User: The target is a universal stress protein from Nitrosopumilales.

Target sequence: MQKNVRIKNILVPLDGSKNSVRGLTHAIDLAKQNNATILGIHVMPTFFLHSTWRPSNLKEEMLKIAKRIMKSARKHTEKEDIIFKEKILCGFPGSDIVKFANNKRNNVGTIVIGAKSKGVSNFVFGSVSNYVLNKTKVPVLVV

Starting binder sequence: MINFSKEQLKQAAETPLTLFIYAAEHKDDDDDDDDGPFSIELIEYLFEQYLYYKYKYLIKVKNN

Modelled complex:
Amino acid sequence: MQKNVRIKNILVPLDGSKNSVRGLTHAIDLAKQNNATILGIHVMPTFFLHSTWRPSNLKEEMLKIAKRIMKSARKHTEKEDIIFKEKILCGFPGSDIVKFANNKRNNVGTIVIGAKSKGVSNFVFGSVSNYVLNKTKVPVLVV
Amino acid sequence: MINFSKEQLKQAAETPLTLFIYAAEHKDDDDDDDDGPFSIELIEYLFEQYLYYKYKYLIKVKNN
Repeated sequence: MQKNVRIKNILVPLDGSKNSVRGLTHAIDLAKQNNATILGIHVMPTFFLHSTWRPSNLKEEMLKIAKRIMKSARKHTEKEDIIFKEKILCGFPGSDIVKFANNKRNNVGTIVIGAKSKGVSNFVFGSVSNYVLNKTKVPVLVV
Repeated sequence: MINFSKEQLKQAAETPLTLFIYAAEHKDDDDDDDDGPFSIELIEYLFEQYLYYKYKYLIKVKNN
């Protein structure tokens, strides 16, 4: 009996954008081929939010956004019988995604990023995506 | 804010903008009946965060 294949997790950054949904869709296909688990990661930006004025329930509403994003992702993966684990962090998205991916305890073999969508600002091609591409030690699939 | 690099300011602008778009597109969604729509205050706050950090980014780029 042959048992020498190590199955590694596929990390998918999820920010509610159409790019991240495209990333997830391709990650599902890859997970099917490799019997891999998908880790959906969302980094809540509460670390750097300007505090001159803020809603009274900001943290609760930010968590609500994160949970809805994760619920949608879980529905997509469950539909295809793929194991999905959500990971919600607070911090700075680029560096915290890289830190998570490079940590061997998380067993991340690949990061899948969607990158071909038209946005509403000059930041459309994602400084977060560029940061991850340039800083991670883990292979990145751009879709 | 204190002293973000150009790269950090770009992320600090793009992240609230992305969340603003999500919240605005889903403000009337009710998937589970457990949490209702996003508040107008949140949506306005996210866009204000985007504008704040975008202007800081543009100033930093211009001065370098």

Reply: All structures and effects here are computed predictions, judged at the binding interface, rather than measurements.

User: Does Pro16Ser make this a better binder?

Reply: Yes, it is predicted to. Proline in the binder's first helix grazes target Phe48, while serine brushes both Phe47 and Phe48. Binder Thr15 shifts to target Phe47, and binder Tyr45 and Leu46 reach target Phe48. Removing proline may relax the helix and reseat its neighbours. This candidate becomes the incumbent.

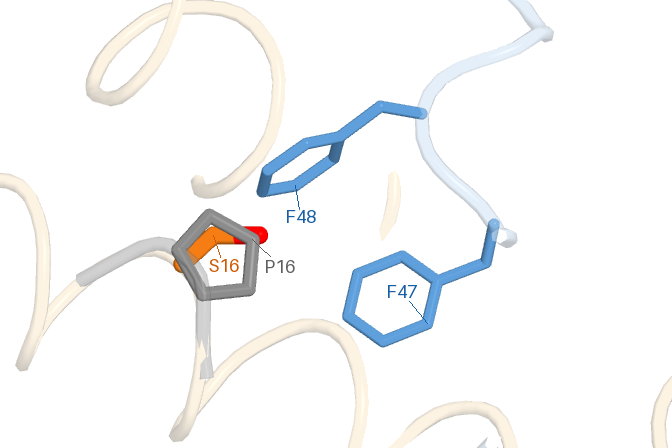
Pro16Ser near target Phe47 and Phe48, with the old side chain gray, the new one orange and target residues blue. The close-ups each come from a single predicted structure, whose polar contacts are dashed; the description keeps to bonds found in a majority of the models.

User: Should I expect Ile2Leu to leave binding intact, or change it?

Reply: Expect it to stay intact. Neither isomer makes lasting target contact from the binder's opening loop, so Ile2 stays.

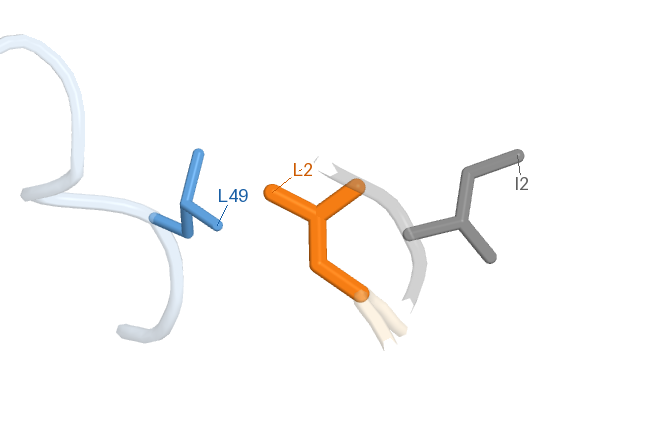
Ile2Leu with target Leu49.

User: Does Asp32Pro improve binding?

Reply: No, it's predicted to be roughly neutral. Neither residue engages the target from the loop between the binder's helices. The incumbent stands.

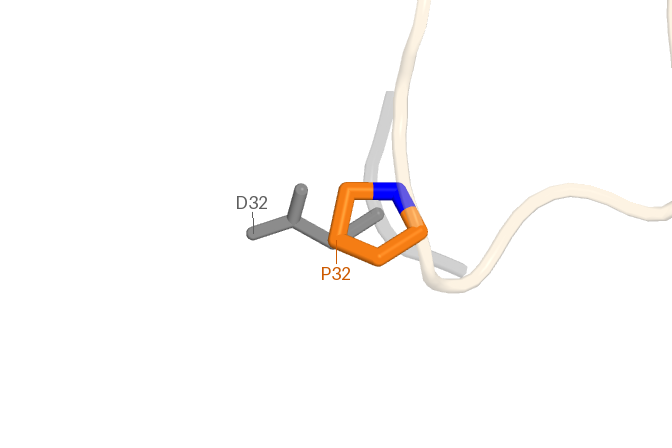
Asp32Pro, with no target residue close enough to draw.

User: Will the target be bound less tightly after Tyr53Phe?

Reply: No, about equally tightly in the prediction. Tyrosine in the binder's second helix rests against target Phe47 and hydrogen-bonds to its backbone. Phenylalanine keeps only the packing, suggesting the hydroxyl adds little. Tyr53 stays.

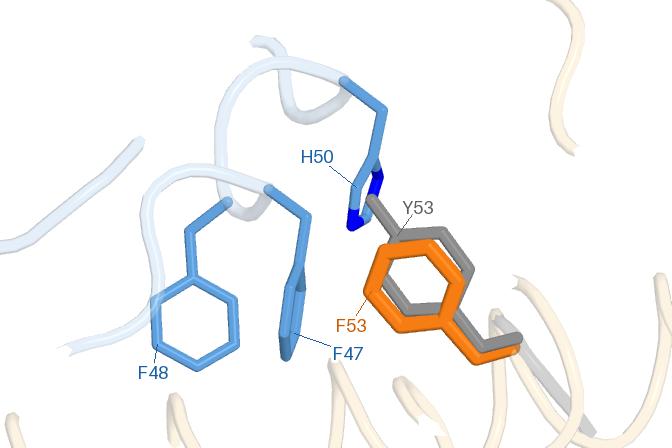
Tyr53Phe with target Phe47, Phe48 and His50.

User: How would binding shift with Glu48Gly?

Reply: It is not predicted to shift. Glutamate in the binder's second helix touches and hydrogen-bonds to target Trp53. Glycine gives up both, apparently at little cost, but is not adopted.

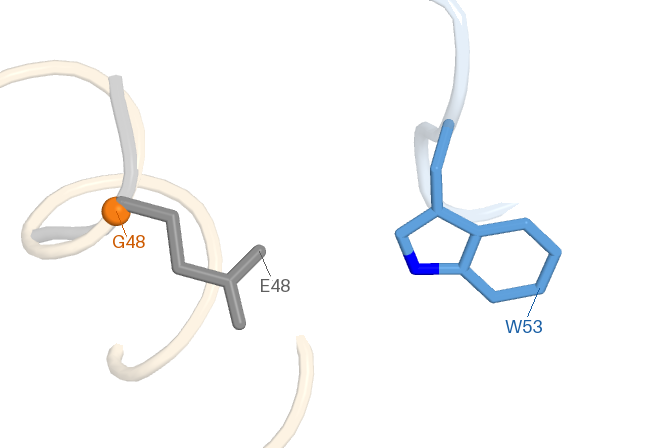
Glu48Gly with target Trp53.

User: Do Ala23Pro and Glu41Leu together make a better binder?

Reply: No, a far worse one is predicted. Binder Ala23 grazes target Ile65, and binder Glu41 grazes target Trp53 and Pro55. The candidate cannot be placed reliably, so its contacts are unknown. Proline may disrupt the first helix, but neither change is tested alone. Both are dropped.

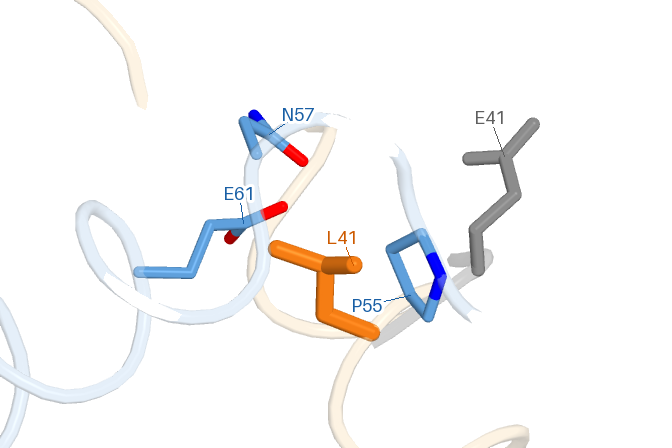
Glu41Leu, laid onto the earlier design's pose, with target Pro55, Asn57 and Glu61.

User: Should I expect Tyr45Gln to leave binding intact, or change it?

Reply: Expect a change for the worse. From the binder's second helix, tyrosine lies against target Phe48, Ser51, Trp53, Arg54, Pro55 and Leu58. Glutamine reaches only Trp53 and Leu58, and moves the backbone hydrogen bond from Phe48 to Trp53. A slim, polar side chain probably fills this largely nonpolar pocket poorly. The incumbent stands.

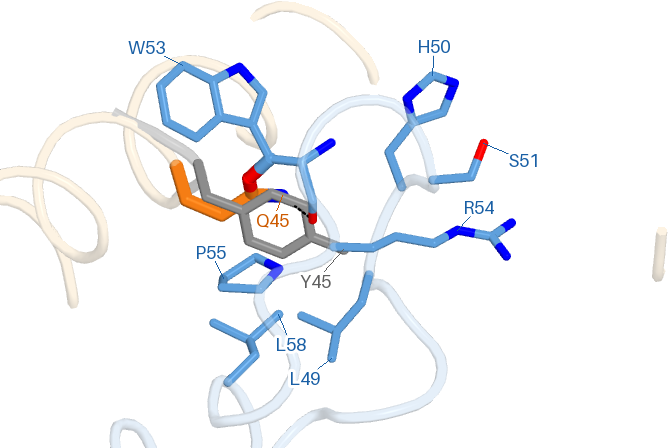
Tyr45Gln with target Trp53, Arg54, Pro55 and Leu58.

User: Does Gln11Leu with Leu19Ala improve binding?

Reply: No, predicted binding gets worse. Both sit in the binder's first helix. Leu11 still touches target Ser127 and Val128, but loses glutamine's contact with Phe92 and hydrogen bonds to Gly94 and Ser127. Ala19 gives up leucine's hydrophobic contacts with target Pro45 and Phe48, merely brushing Ile65. Either change could be responsible, and neither is kept.

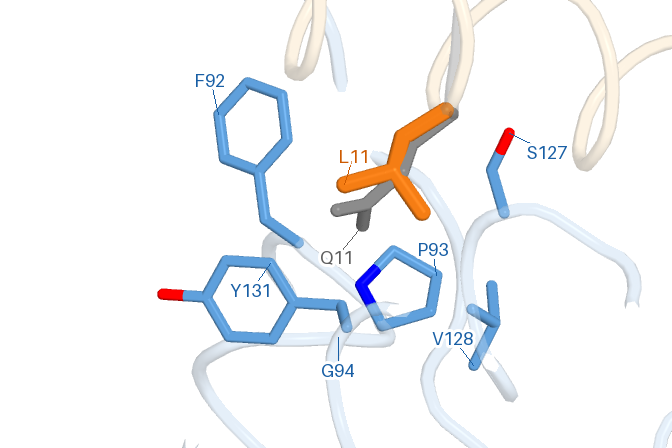
Gln11Leu with target Phe92, Gly94, Ser127 and Val128.

User: Will the target be bound less tightly after Glu14Gln and Thr18Met?

Reply: Yes, less tightly in the prediction. In the binder's first helix, Glu14 hydrogen-bonds to target Ser127's side chain and backbone. Glutamine spreads along target Val124 to Val128, but bonds only to backbone. Binder position 18 trades target Asp15 for Phe125. Glutamate's charge may suit the serine better, though the changes cannot be separated. Both are dropped.

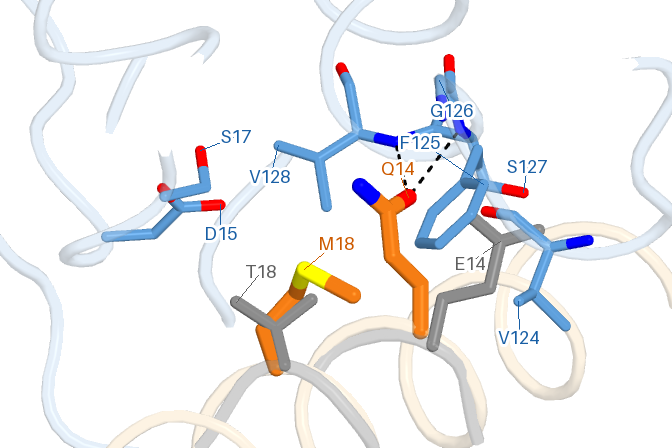
Glu14Gln and Thr18Met with target Asp15, Phe125, Ser127 and Val128.

User: How would binding shift with Asp30Pro and Tyr45Phe?

Reply: It is predicted to strengthen. Binder loop position 30 makes no lasting contact either way. Binder Phe45 keeps tyrosine's packing from target Phe48 to Leu58, without the hydrogen bond, and binder Glu14 gains target Phe123 and Val124. A plain ring may suit the pocket, or proline may steady the loop, so neither earns the credit alone. This is the new incumbent.

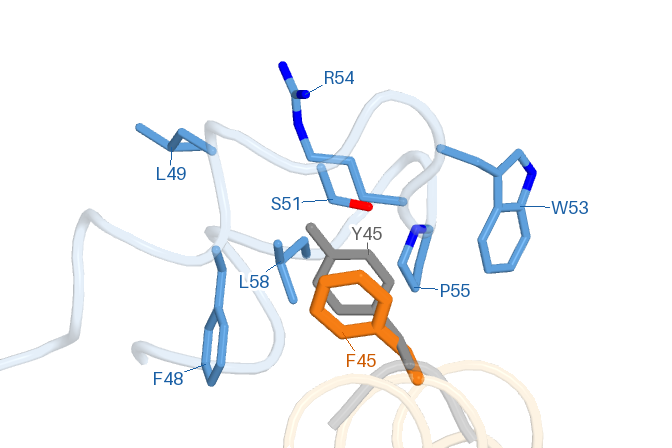
Tyr45Phe with target Phe48, Trp53, Pro55 and Leu58.

User: Does Leu46Tyr make a better binder?

Reply: No, a worse one is predicted. Leucine in the binder's second helix touches target Phe48, and tyrosine adds Ile65. However, binder Leu19 loses target Met62, and binder Glu14 loses target Phe123 and Val124. The bulkier, polar-tipped ring may crowd this hydrophobic patch. Leu46 stays.

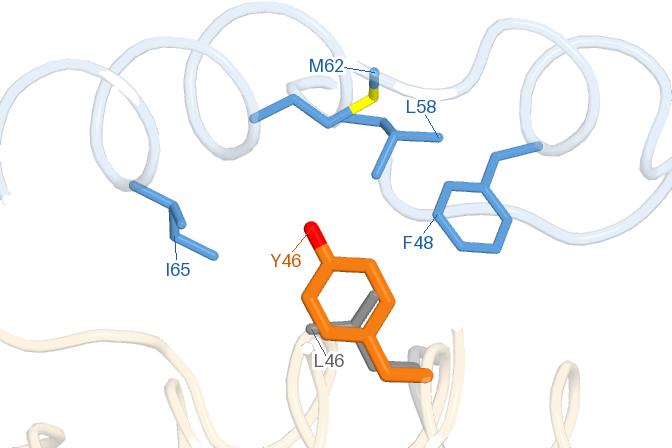
Leu46Tyr with target Phe48, Met62 and Ile65.

User: Should I expect Glu48Gly to leave this incumbent's binding intact, or change it?

Reply: Expect it to stay intact. Binder Glu48 now only skims target Trp53, so glycine removes little. The incumbent stands.

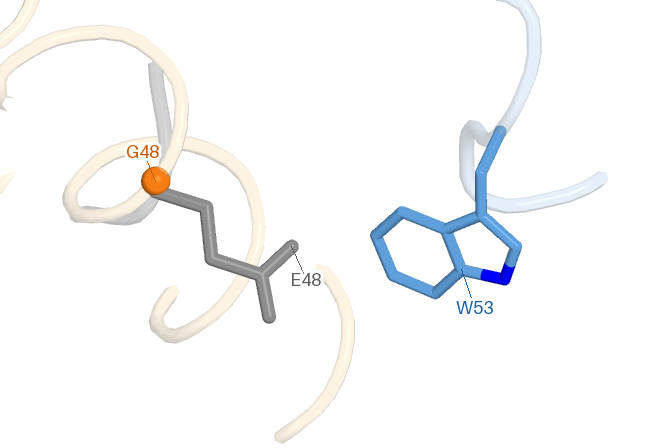
Glu48Gly beside target Trp53.

User: Does Ile2Leu improve binding on this incumbent?

Reply: No, it's predicted to be roughly neutral. Binder Ile2 now touches target His50, and the similarly sized leucine does the same. Ile2 stays.

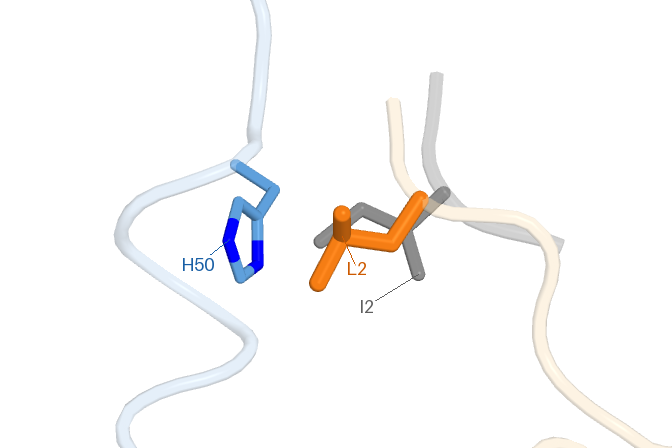
Ile2Leu with target His50.

User: Will the target be bound less tightly after Thr18Gln?

Reply: No, about equally tightly in the prediction. Threonine in the binder's first helix touches target Asp15. The longer glutamine adds Ser17 and a hydrogen bond to Asp15's backbone, perhaps offset by binder Glu14 losing target Phe123 and Val124. Thr18 stays.

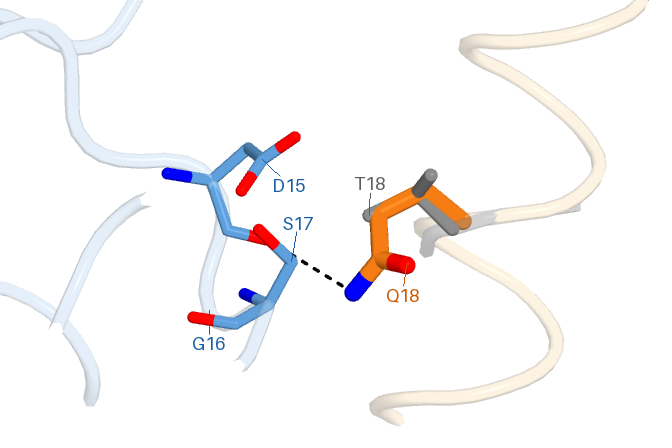
Thr18Gln with target Asp15, Gly16 and Ser17.

User: How would binding shift with Thr15Ile?

Reply: It is not predicted to shift. Threonine in the binder's first helix meets target Phe47 and Pro93, and the more hydrophobic isoleucine adds Val128. Binder Gln11 loses its hydrogen bond to target Gly94, possibly cancelling any gain. Thr15 stays.

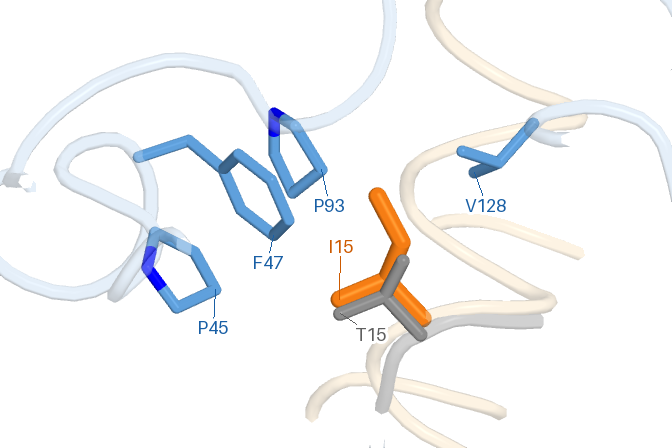
Thr15Ile with target Phe47, Pro93 and Val128.

User: Does Gln11Leu alone make a better binder?

Reply: No, it's predicted to be no different. Leucine keeps target Phe92, Ser127 and Val128, and trades the Gly94 hydrogen bond for contact with Pro93. This points to Leu19Ala as the likelier cause of the earlier paired loss, although the incumbent has since changed. Gln11 stays.

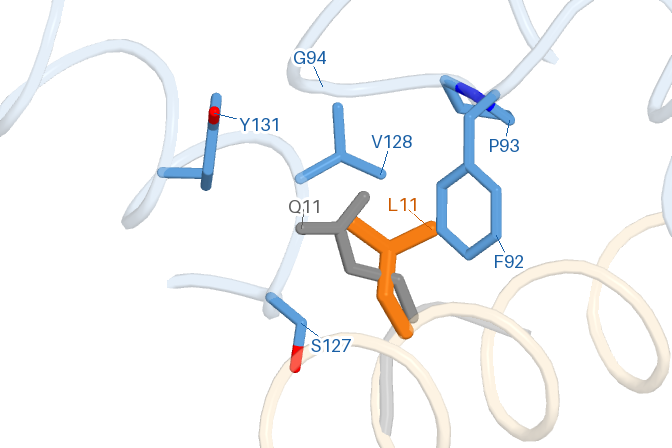
Gln11Leu with target Phe92, Pro93, Gly94 and Val128.

User: Should I expect Thr15Ile with Glu48Gly to leave binding intact, or change it?

Reply: Expect it to stay intact. Binder Ile15 adds target Pro45 and Val128, while binder Gly48 loses a faint touch on target Trp53. The hydrogen bond to target Gly94 disappears again. Neither change is kept.

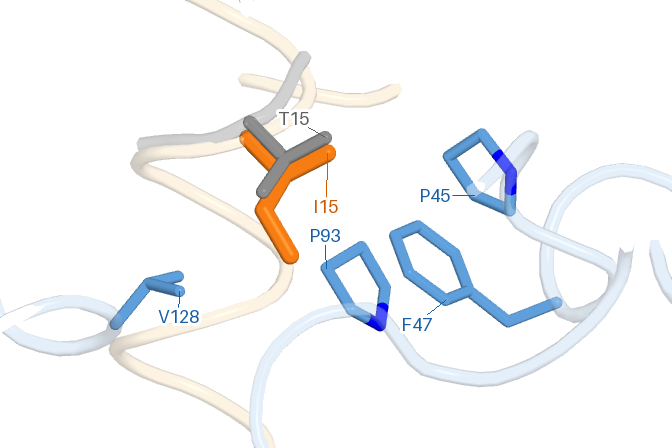
Thr15Ile with target Pro45, Phe47, Pro93 and Val128.

User: Does Phe38Glu improve binding?

Reply: No, predicted binding gets worse. From the binder's central loop, phenylalanine lies across target Lys64, Ile65 and Arg68. Glutamate keeps Ile65 and forms a salt bridge with Arg68, but loses Lys64. An exposed charge pair probably cannot replace a ring covering the nonpolar parts of these side chains. Phe38 stays.

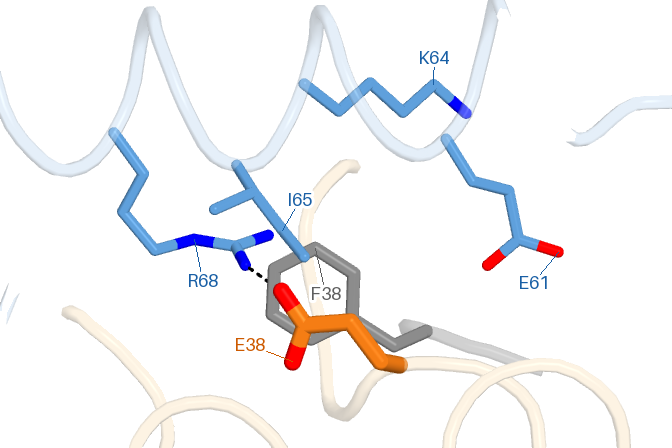
Phe38Glu with target Lys64, Ile65 and Arg68.

User: Will the target be bound less tightly after Asp32Tyr?

Reply: No, about equally tightly in the prediction. Binder Asp32 now forms a salt bridge with target Lys71. Tyrosine keeps the contact without the charge, suggesting the bridge is dispensable. The incumbent stands.

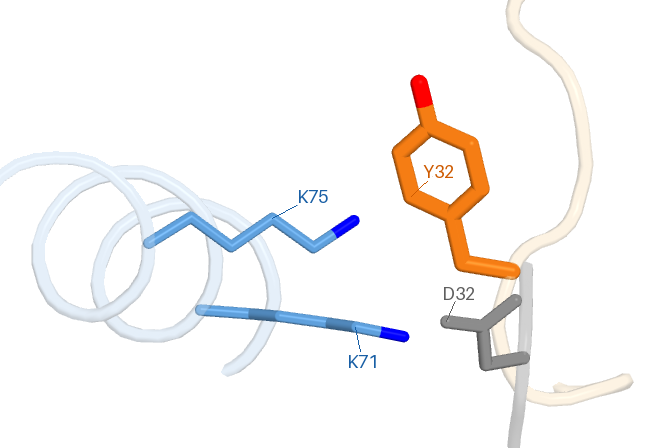
Asp32Tyr with target Lys71 and Lys75.

User: Which design is best overall, and what does this target want?

Reply: The best carries Pro16Ser, Asp30Pro and Tyr45Phe, and is predicted to bind better than the start, with a confidently modelled interface.

Final binder sequence: MINFSKEQLKQAAETSLTLFIYAAEHKDDPDDDDDGPFSIELIEFLFEQYLYYKYKYLIKVKNN

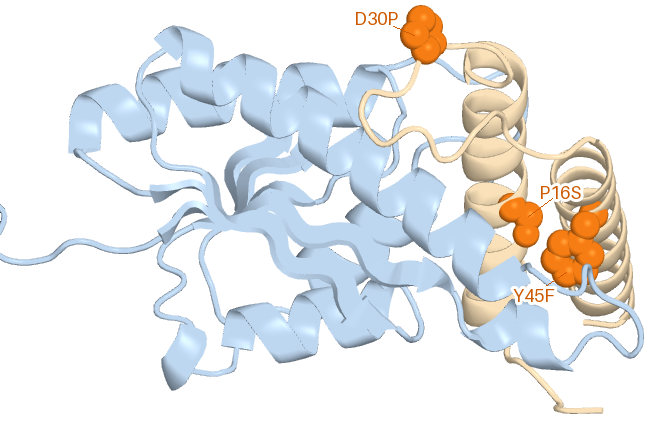
The whole final complex, with the target pale blue, the binder pale orange and side chains that differ from the start as orange spheres.

The predictions favor an aromatic ring at binder position 45, against target Phe48, Trp53, Pro55 and Leu58, and another at binder position 38, across target Lys64, Ile65 and Arg68. Around target Phe48, they favor serine over proline at binder position 16, leucine over tyrosine at 46, and probably leucine at 19. Binder Glu14, hydrogen-bonded to target Ser127, also seems worth keeping, though it is never changed alone.

Binder positions 11, 15 and 53 sit in the interface but tolerate more hydrophobic replacements, and 2, 18, 32 and 48 accept the single changes tried without gain. The predictions argue against swapping the rings at 38 and 45 for polar side chains, adding bulk at 46 and, less certainly, placing proline within the first helix. An added hydrogen bond or salt bridge does not by itself bring better predicted binding.